Student: A histidine on one of the target's helices faces a phenylalanine, a tyrosine and a valine of the binder. The target is 2-C-methyl-D-erythritol 2,4-cyclodiphosphate synthase from Mycoplasmatota, and the binder is an 81-residue miniprotein.

Target sequence: MEYRVGLGFDNHNLKSKKKNTIKLGGISVKCDYEVVAHSDGDVVFHALSDALLGAAGLGDVGTFYSDSDPKLKDLESEKILLHTLKILQKSKWQIVNVDMNIFVEYIKIDPIRYQLVDNLKRILKSEFVNVKAKHYEEPKKQIACEVVVMIHKK

Starting binder: MKEGWMPKKLIAFVYEENGELMIVGVLILERPDGERRTLGFAGPYESAIESVLKKLSPEAREEFRRLLEEELRKDLEEERQ

Predicted starting complex, target first:
Amino acid sequence: MEYRVGLGFDNHNLKSKKKNTIKLGGISVKCDYEVVAHSDGDVVFHALSDALLGAAGLGDVGTFYSDSDPKLKDLESEKILLHTLKILQKSKWQIVNVDMNIFVEYIKIDPIRYQLVDNLKRILKSEFVNVKAKHYEEPKKQIACEVVVMIHKK
Amino acid sequence: MKEGWMPKKLIAFVYEENGELMIVGVLILERPDGERRTLGFAGPYESAIESVLKKLSPEAREEFRRLLEEELRKDLEEERQ
Repeated sequence: MEYRVGLGFDNHNLKSKKKNTIKLGGISVKCDYEVVAHSDGDVVFHALSDALLGAAGLGDVGTFYSDSDPKLKDLESEKILLHTLKILQKSKWQIVNVDMNIFVEYIKIDPIRYQLVDNLKRILKSEFVNVKAKHYEEPKKQIACEVVVMIHKK
Repeated sequence: MKEGWMPKKLIAFVYEENGELMIVGVLILERPDGERRTLGFAGPYESAIESVLKKLSPEAREEFRRLLEEELRKDLEEERQ
């Protein structure tokens, strides 16, 4: 039995935009900000995909989805994660656990924490998913996610 | 493309989306000194394959095509078991 660990990270600046929503792990969260990104800006799915690929030794999300390919320009972060999971499945990797920190000052995570965890457990088909909300010492108009995963192969 | 990089392993799958054949894969490349590199690709089947071929030497292209045929054939056989 072989175990591997992977680390993932994503961050984006936030810009004021009243009566908006952002996506976190596929959950739409009402707020007065937009994520400054070329994609849908879901830092949770992106960081998770990075961690899974890193654990398997297969690079990162940029390895698969170059900015220079116009047919991939607007690919949703959920599709990126699902593709990543299929690649891991073909490589016989199974998820042991996932732990993450979400850093944001202007959007409350705690009200959606259980919904987010439940959605991630469903997508990953794993019971061991944990999400922690963190704050910067100095407030920043940013959102970030860091993820650690353990995977194993029988 | 740099000389000496040859395909060693390919992990890939295909699926259909809105009547279009799509592919996702990662190609593991190796140099004679044992250094390894990964080349990921995703998108419509023909354009994704073309983007990979453009990054490979002529010799590496032949090996990539062989690995691709083998990988897709293996998927079909595993589904039947």

How do they meet?

Tutor: That histidine is H83. The binder's three strands cover it and the target's hydrophobic L58, F64, Y65 and I87, while acidic binder residues pair with the target's K79 and K90. All the structures and binding effects here are computed, and none has been tested experimentally.

Student: Is complex formation favoured or disfavoured by T38P, in the binder's third strand?

Tutor: Favoured, the prediction says. Like threonine, proline rests against the target's L58, and elsewhere the binder's E20 gains a salt bridge to K71. A rigid, nonpolar ring may suit a leucine neighbour better than a hydroxyl does. T38P is carried forward.

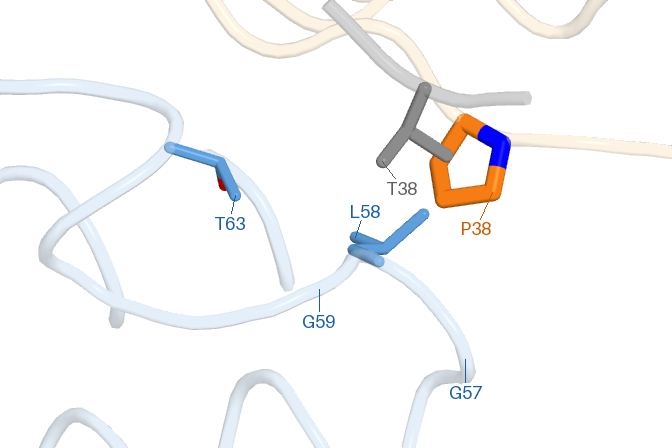
T38P near the target's L58 and T63, with the old side chain gray, the new one orange and target residues blue. Here and below, any dashes link polar atoms that lie close in one sampled model; the discussion ignores those that don't recur across predictions.

Student: Would the binder bind better or worse after A42V with P44R, in that same strand?

Tutor: Neither, it should be similar. V42 adds the target's L72 to its Y65 contact but loses a backbone hydrogen bond to F64. R44 forms a salt bridge with D69, yet sits near the positive K71. Gains and costs may cancel, and neither mutation is kept.

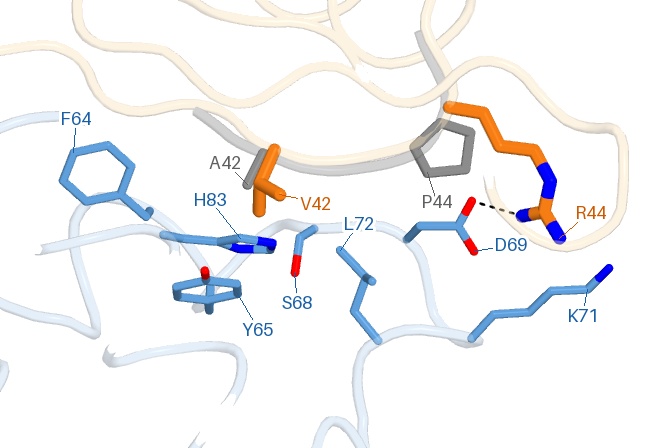
A42V and P44R with the target's Y65, D69, K71 and L72.

Student: Does E17R, in the first strand, compromise recognition of the target?

Tutor: Yes, severely in the prediction, which no longer places the binder reliably. E17 pairs with the target's K79, so arginine presumably turns attraction into repulsion.

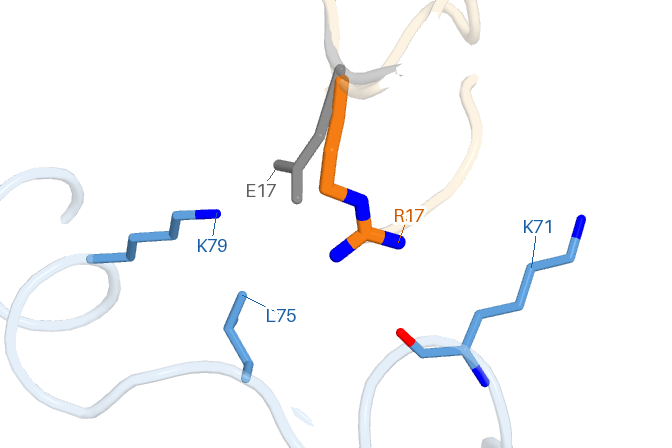
E17R overlaid on the earlier design's pose, near the target's K79.

Student: What's your best estimate for D75E, in the second helix: does it strengthen, weaken or preserve binding?

Tutor: Preserves it, by this estimate. The longer acid keeps the salt bridge to the target's K90 and also reaches K86. Exposed salt bridges compete with water, which may be why the addition brings no clear gain. D75 stays.

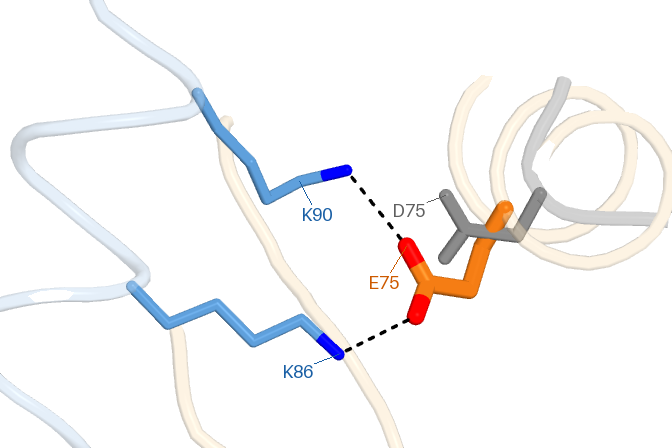
D75E with the target's K86 and K90.

Student: In the model, does G40E with A42L tighten or loosen the complex?

Tutor: It loosens the modelled complex greatly. G40 only grazes the target's T63 and F64, whereas glutamate presses on both and hydrogen-bonds to the G59 backbone. L42 touches Y65 and L72 but loses the backbone bond to F64. Crowding a charge against F64 could be costly, though the two mutations can't be separated.

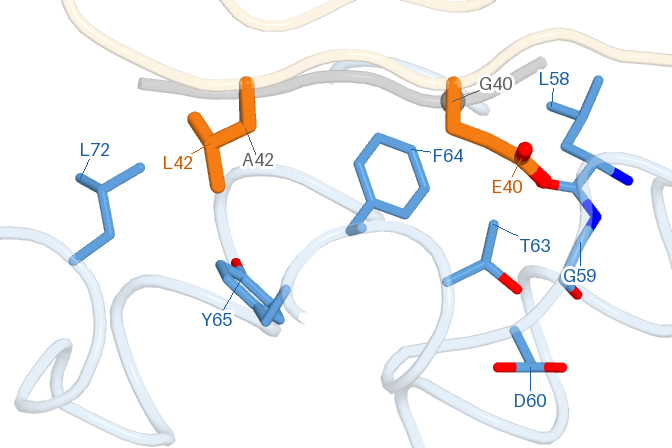
G40E and A42L with the target's G59, T63, F64, Y65 and L72.

Student: Is complex formation favoured or disfavoured by A42V alone?

Tutor: Neither; predicted formation is about the same. Valine stays on the target's Y65 without the backbone bond to F64. Elsewhere, the binder's Y15 gains a hydrogen bond to H83 while E20 loses K71. Valine reaches nothing new, and it isn't kept.

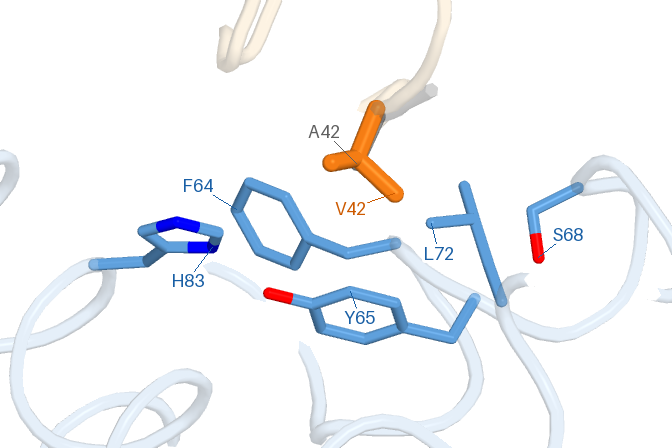
A42V with the target's F64, Y65 and L72.

Student: Would binding be better or worse after V24A, in the middle strand?

Tutor: Worse, the model suggests. Valine touches the target's H83 and I87, but alanine reaches only H83, and the binder's F13 loses I87 too. Trimming the side chain probably leaves the hydrophobic centre underfilled.

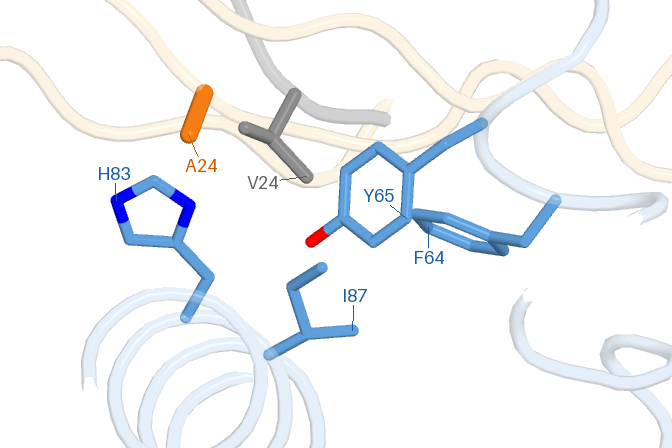
V24A with the target's H83 and I87.

Student: Does F13M with F41M compromise recognition?

Tutor: Yes, predicted recognition suffers badly, and the binder shifts. F13 lies across the target's H83, K86, I87 and K90, while methionine retains only K86. M41 loses phenylalanine's faint contact with F64. The binder's I11 also comes off I87, and Y15 off H83. Losing the broad ring at 13 is a plausible cause, but position 41 may contribute.

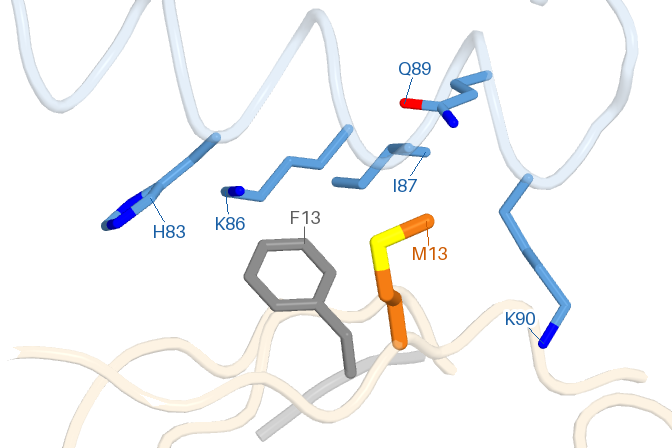
F13M with the target's H83, K86, I87 and K90.

Student: Would you estimate that A42Y strengthens, weakens or preserves binding?

Tutor: Strengthens, by this estimate. Tyrosine keeps the target's Y65 and extends to L72, L75 and H83, with a backbone hydrogen bond to S68 replacing the one to F64. The binder's Y15 gains its bond to H83 and E20 loses K71, but that also happens with valine, so the ring's reach is the likelier explanation. A42Y joins T38P in the best design so far.

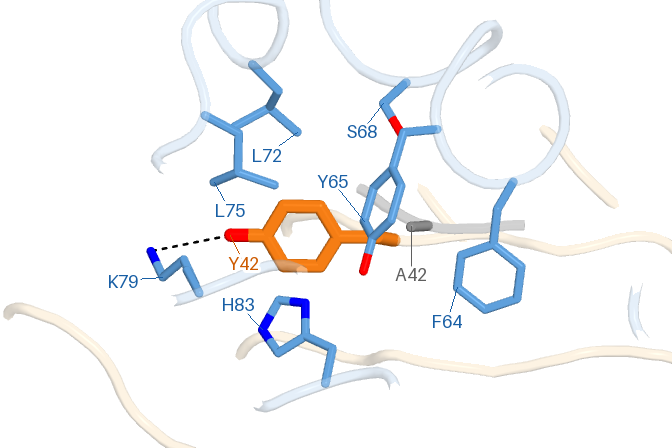
A42Y with the target's Y65, S68, L72, L75 and H83.

Student: In the model, does D75K with E78W tighten or loosen the complex?

Tutor: It loosens it sharply, leaving no dependable modelled arrangement. Both acids on the binder's second helix pair with the target's K90. The mutant removes both and introduces a like charge, which probably makes that lysine an unwelcome neighbour.

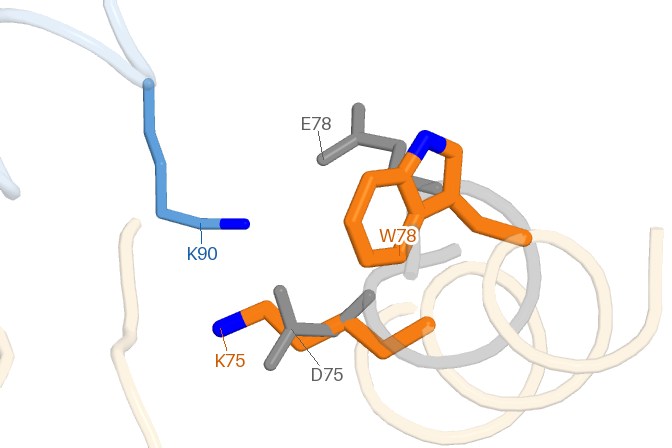
D75K and E78W overlaid on the earlier design's pose, near the target's K90.

Student: Is complex formation favoured or disfavoured by A12Q, in the first strand?

Tutor: Strongly disfavoured, as computed. Either residue only brushes the target's K90, yet the neighbouring I11 loses K90, and F13 loses H83 and I87. The larger side chain may disturb how the strand sits.

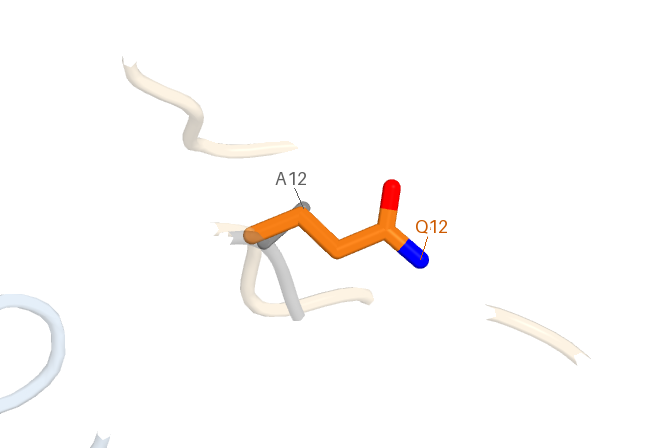
A12Q, with no target residue close enough to be drawn.

Student: Would the binder do better or worse with Y15H and G40L?

Tutor: Much worse, it's predicted. Histidine at 15 loses tyrosine's hydrogen bond and most of its contact with the target's H83. L40 settles against F64, while the binder's V26 loses that residue. Either could be responsible, though both mutants that enlarge G40 fare poorly, hinting at limited room.

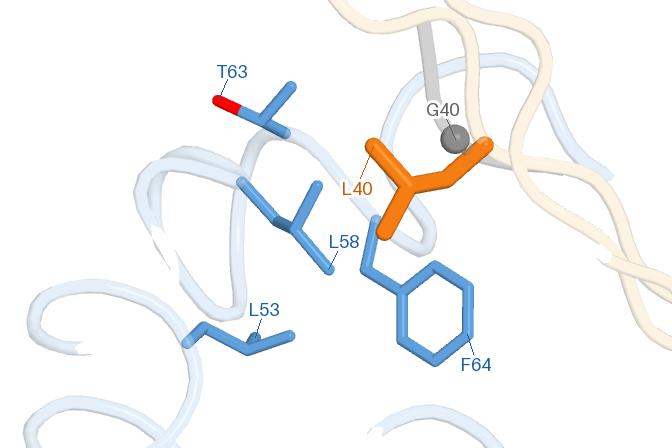
G40L with the target's L58, T63 and F64.

Student: Does F13D with V24H compromise recognition?

Tutor: Yes, heavily, according to the model. H24 keeps valine's contacts and adds hydrogen bonds to the target's Y65 and H83. D13, however, holds only K86, giving up H83, I87 and K90. Both changes put polar groups into a largely hydrophobic patch, and the new bonds may not repay the cost of shedding water.

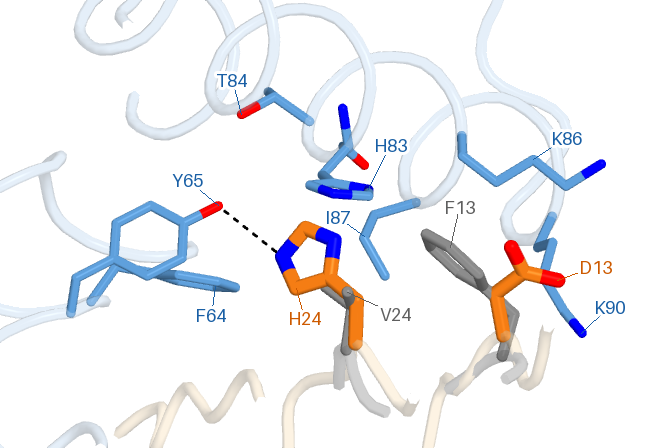
F13D and V24H with the target's Y65, H83, K86, I87 and K90.

Student: What's your estimate for I11Q: stronger, weaker or preserved binding?

Tutor: Far weaker, by this estimate, and the binder's placement becomes uncertain. Isoleucine in the first strand lies against the target's I87 and K90. A polar amide is probably a poor partner for I87 and the lysine's hydrocarbon stem.

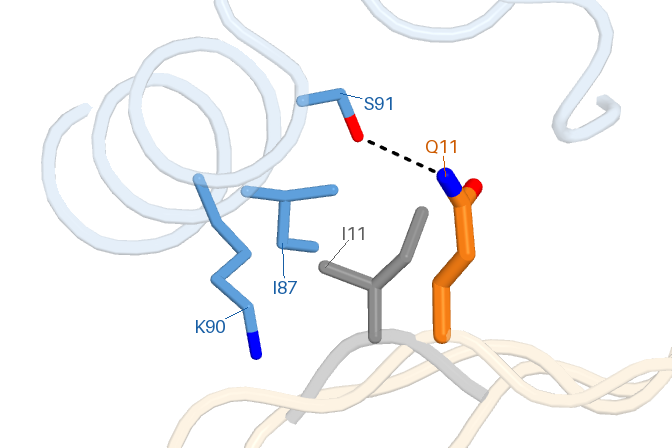
I11Q with the target's I87, K90 and S91.

Student: Does V24I tighten or loosen the modelled complex?

Tutor: It loosens it in the model. Isoleucine keeps the target's F64 and H83 and picks up Y65, but loses I87. Alanine loses I87 too, so valine's particular size seems to fit this spot.

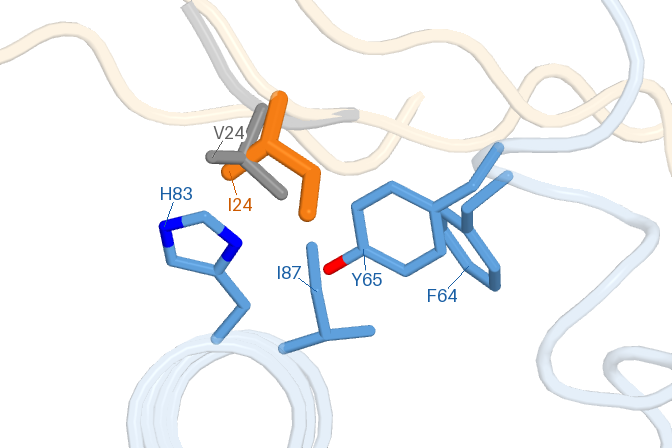
V24I with the target's F64, Y65, H83 and I87.

Student: Is complex formation favoured or disfavoured by G25N, next door?

Tutor: Disfavoured, in the prediction. Glycine is in marginal contact with the target's F64 and I87, asparagine with F64 alone. So small a change in contacts doesn't explain the result.

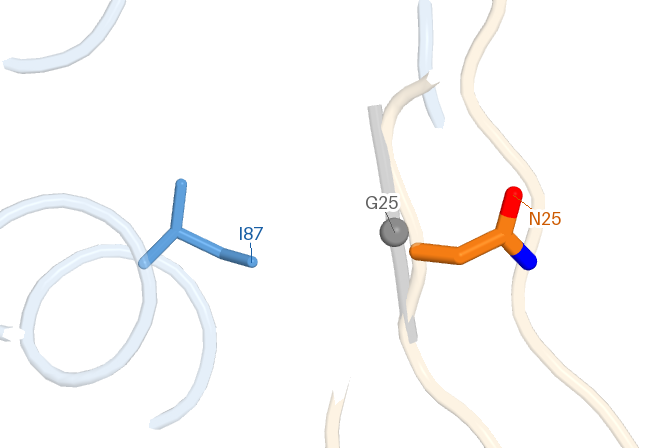
G25N near the target's I87.

Student: Would binding be better or worse after V26I with Y42P?

Tutor: It's expected to be much worse. I26 touches the target's L58 and F64, just as valine does. P42 contacts Y65, S68 and L72 but loses L75, H83 and the backbone bond to S68, and the binder's Y15 loses its bond to H83. Proline lacks both tyrosine's reach and a backbone NH, making it the likelier cause, though V26I isn't tested alone.

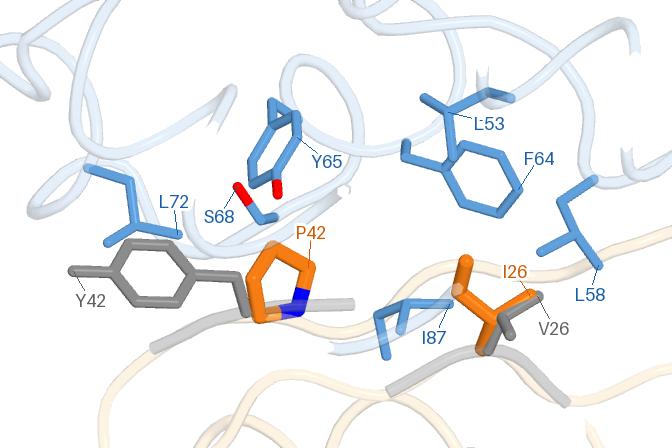
V26I and Y42P with the target's L58, F64, Y65, S68 and L72.

Student: Does F41L, in the third strand, compromise recognition?

Tutor: Yes, predicted recognition declines. Phenylalanine only skims the target's F64, and leucine makes no lasting contact. That explains little; the ring might instead support the binder's own fold.

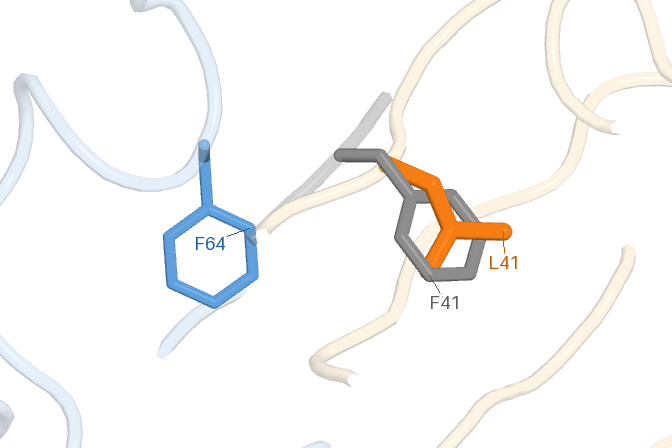
F41L near the target's F64.

Student: By your best estimate, does M22I with P44R strengthen, weaken or preserve binding?

Tutor: Strengthens it, by this estimate, and both are kept. In the middle strand, M22 has no consistent partner, but isoleucine meets the target's L72. P44 scarcely reaches L72, whereas arginine lies along D69, K71 and L72 and forms a salt bridge with D69, despite K71's like charge. Fuller coverage of this loop probably helps. Since P44R brings no gain when paired with A42V, and neither mutation is tried alone, the credit goes to the pair.

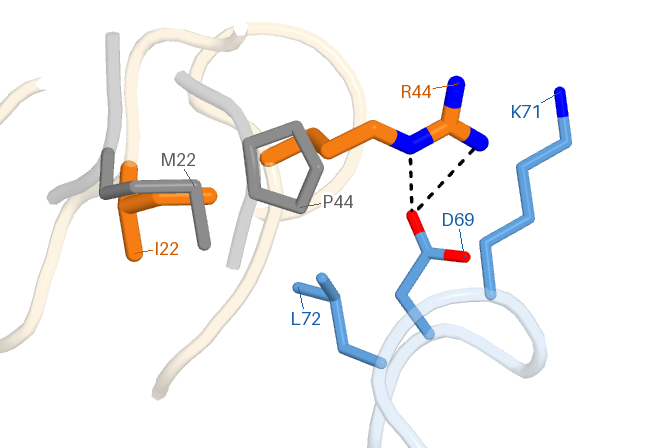
M22I and P44R with the target's D69, K71 and L72.

Student: Which design comes out best overall?

Tutor: The one carrying M22I, T38P, A42Y and P44R. It is predicted to bind far better than the start, with a confidently modelled interface.

Final binder: MKEGWMPKKLIAFVYEENGELIIVGVLILERPDGERRPLGFYGRYESAIESVLKKLSPEAREEFRRLLEEELRKDLEEERQ

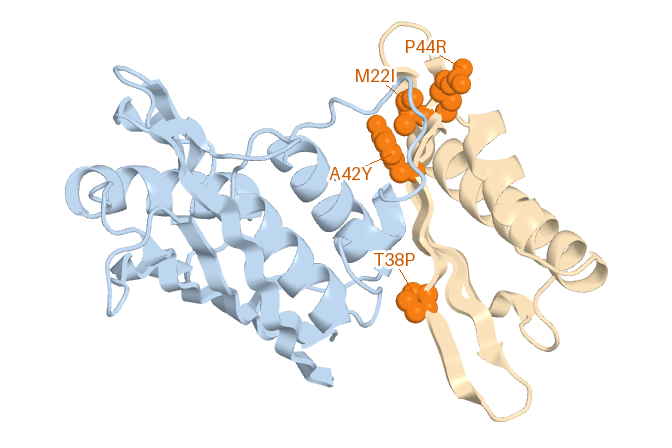
The whole final complex, with the target pale blue, the binder pale orange and the side chains that differ from the start as orange spheres.

Student: So what does this target want from a binder?

Tutor: The predictions favour a closely fitted hydrophobic centre. That means the binder's I11 and F13 over the target's I87 and K90, Y15 against H83, and valine at 24 between H83 and I87. V26 and P38 cover the target's L58. At 42 they favour a large aromatic that spans Y65, L72, L75 and H83, with I22 and R44 together covering the loop around D69 and L72.

Around that centre, they favour acids facing the target's lysines: E17 for K79, and the second helix's acids for K90, with aspartate or glutamate serving equally at 75. They argue against positive charges at those positions, polar replacements in the centre, resizing V24, replacing F41, or enlarging A12, G25 and, less certainly, G40.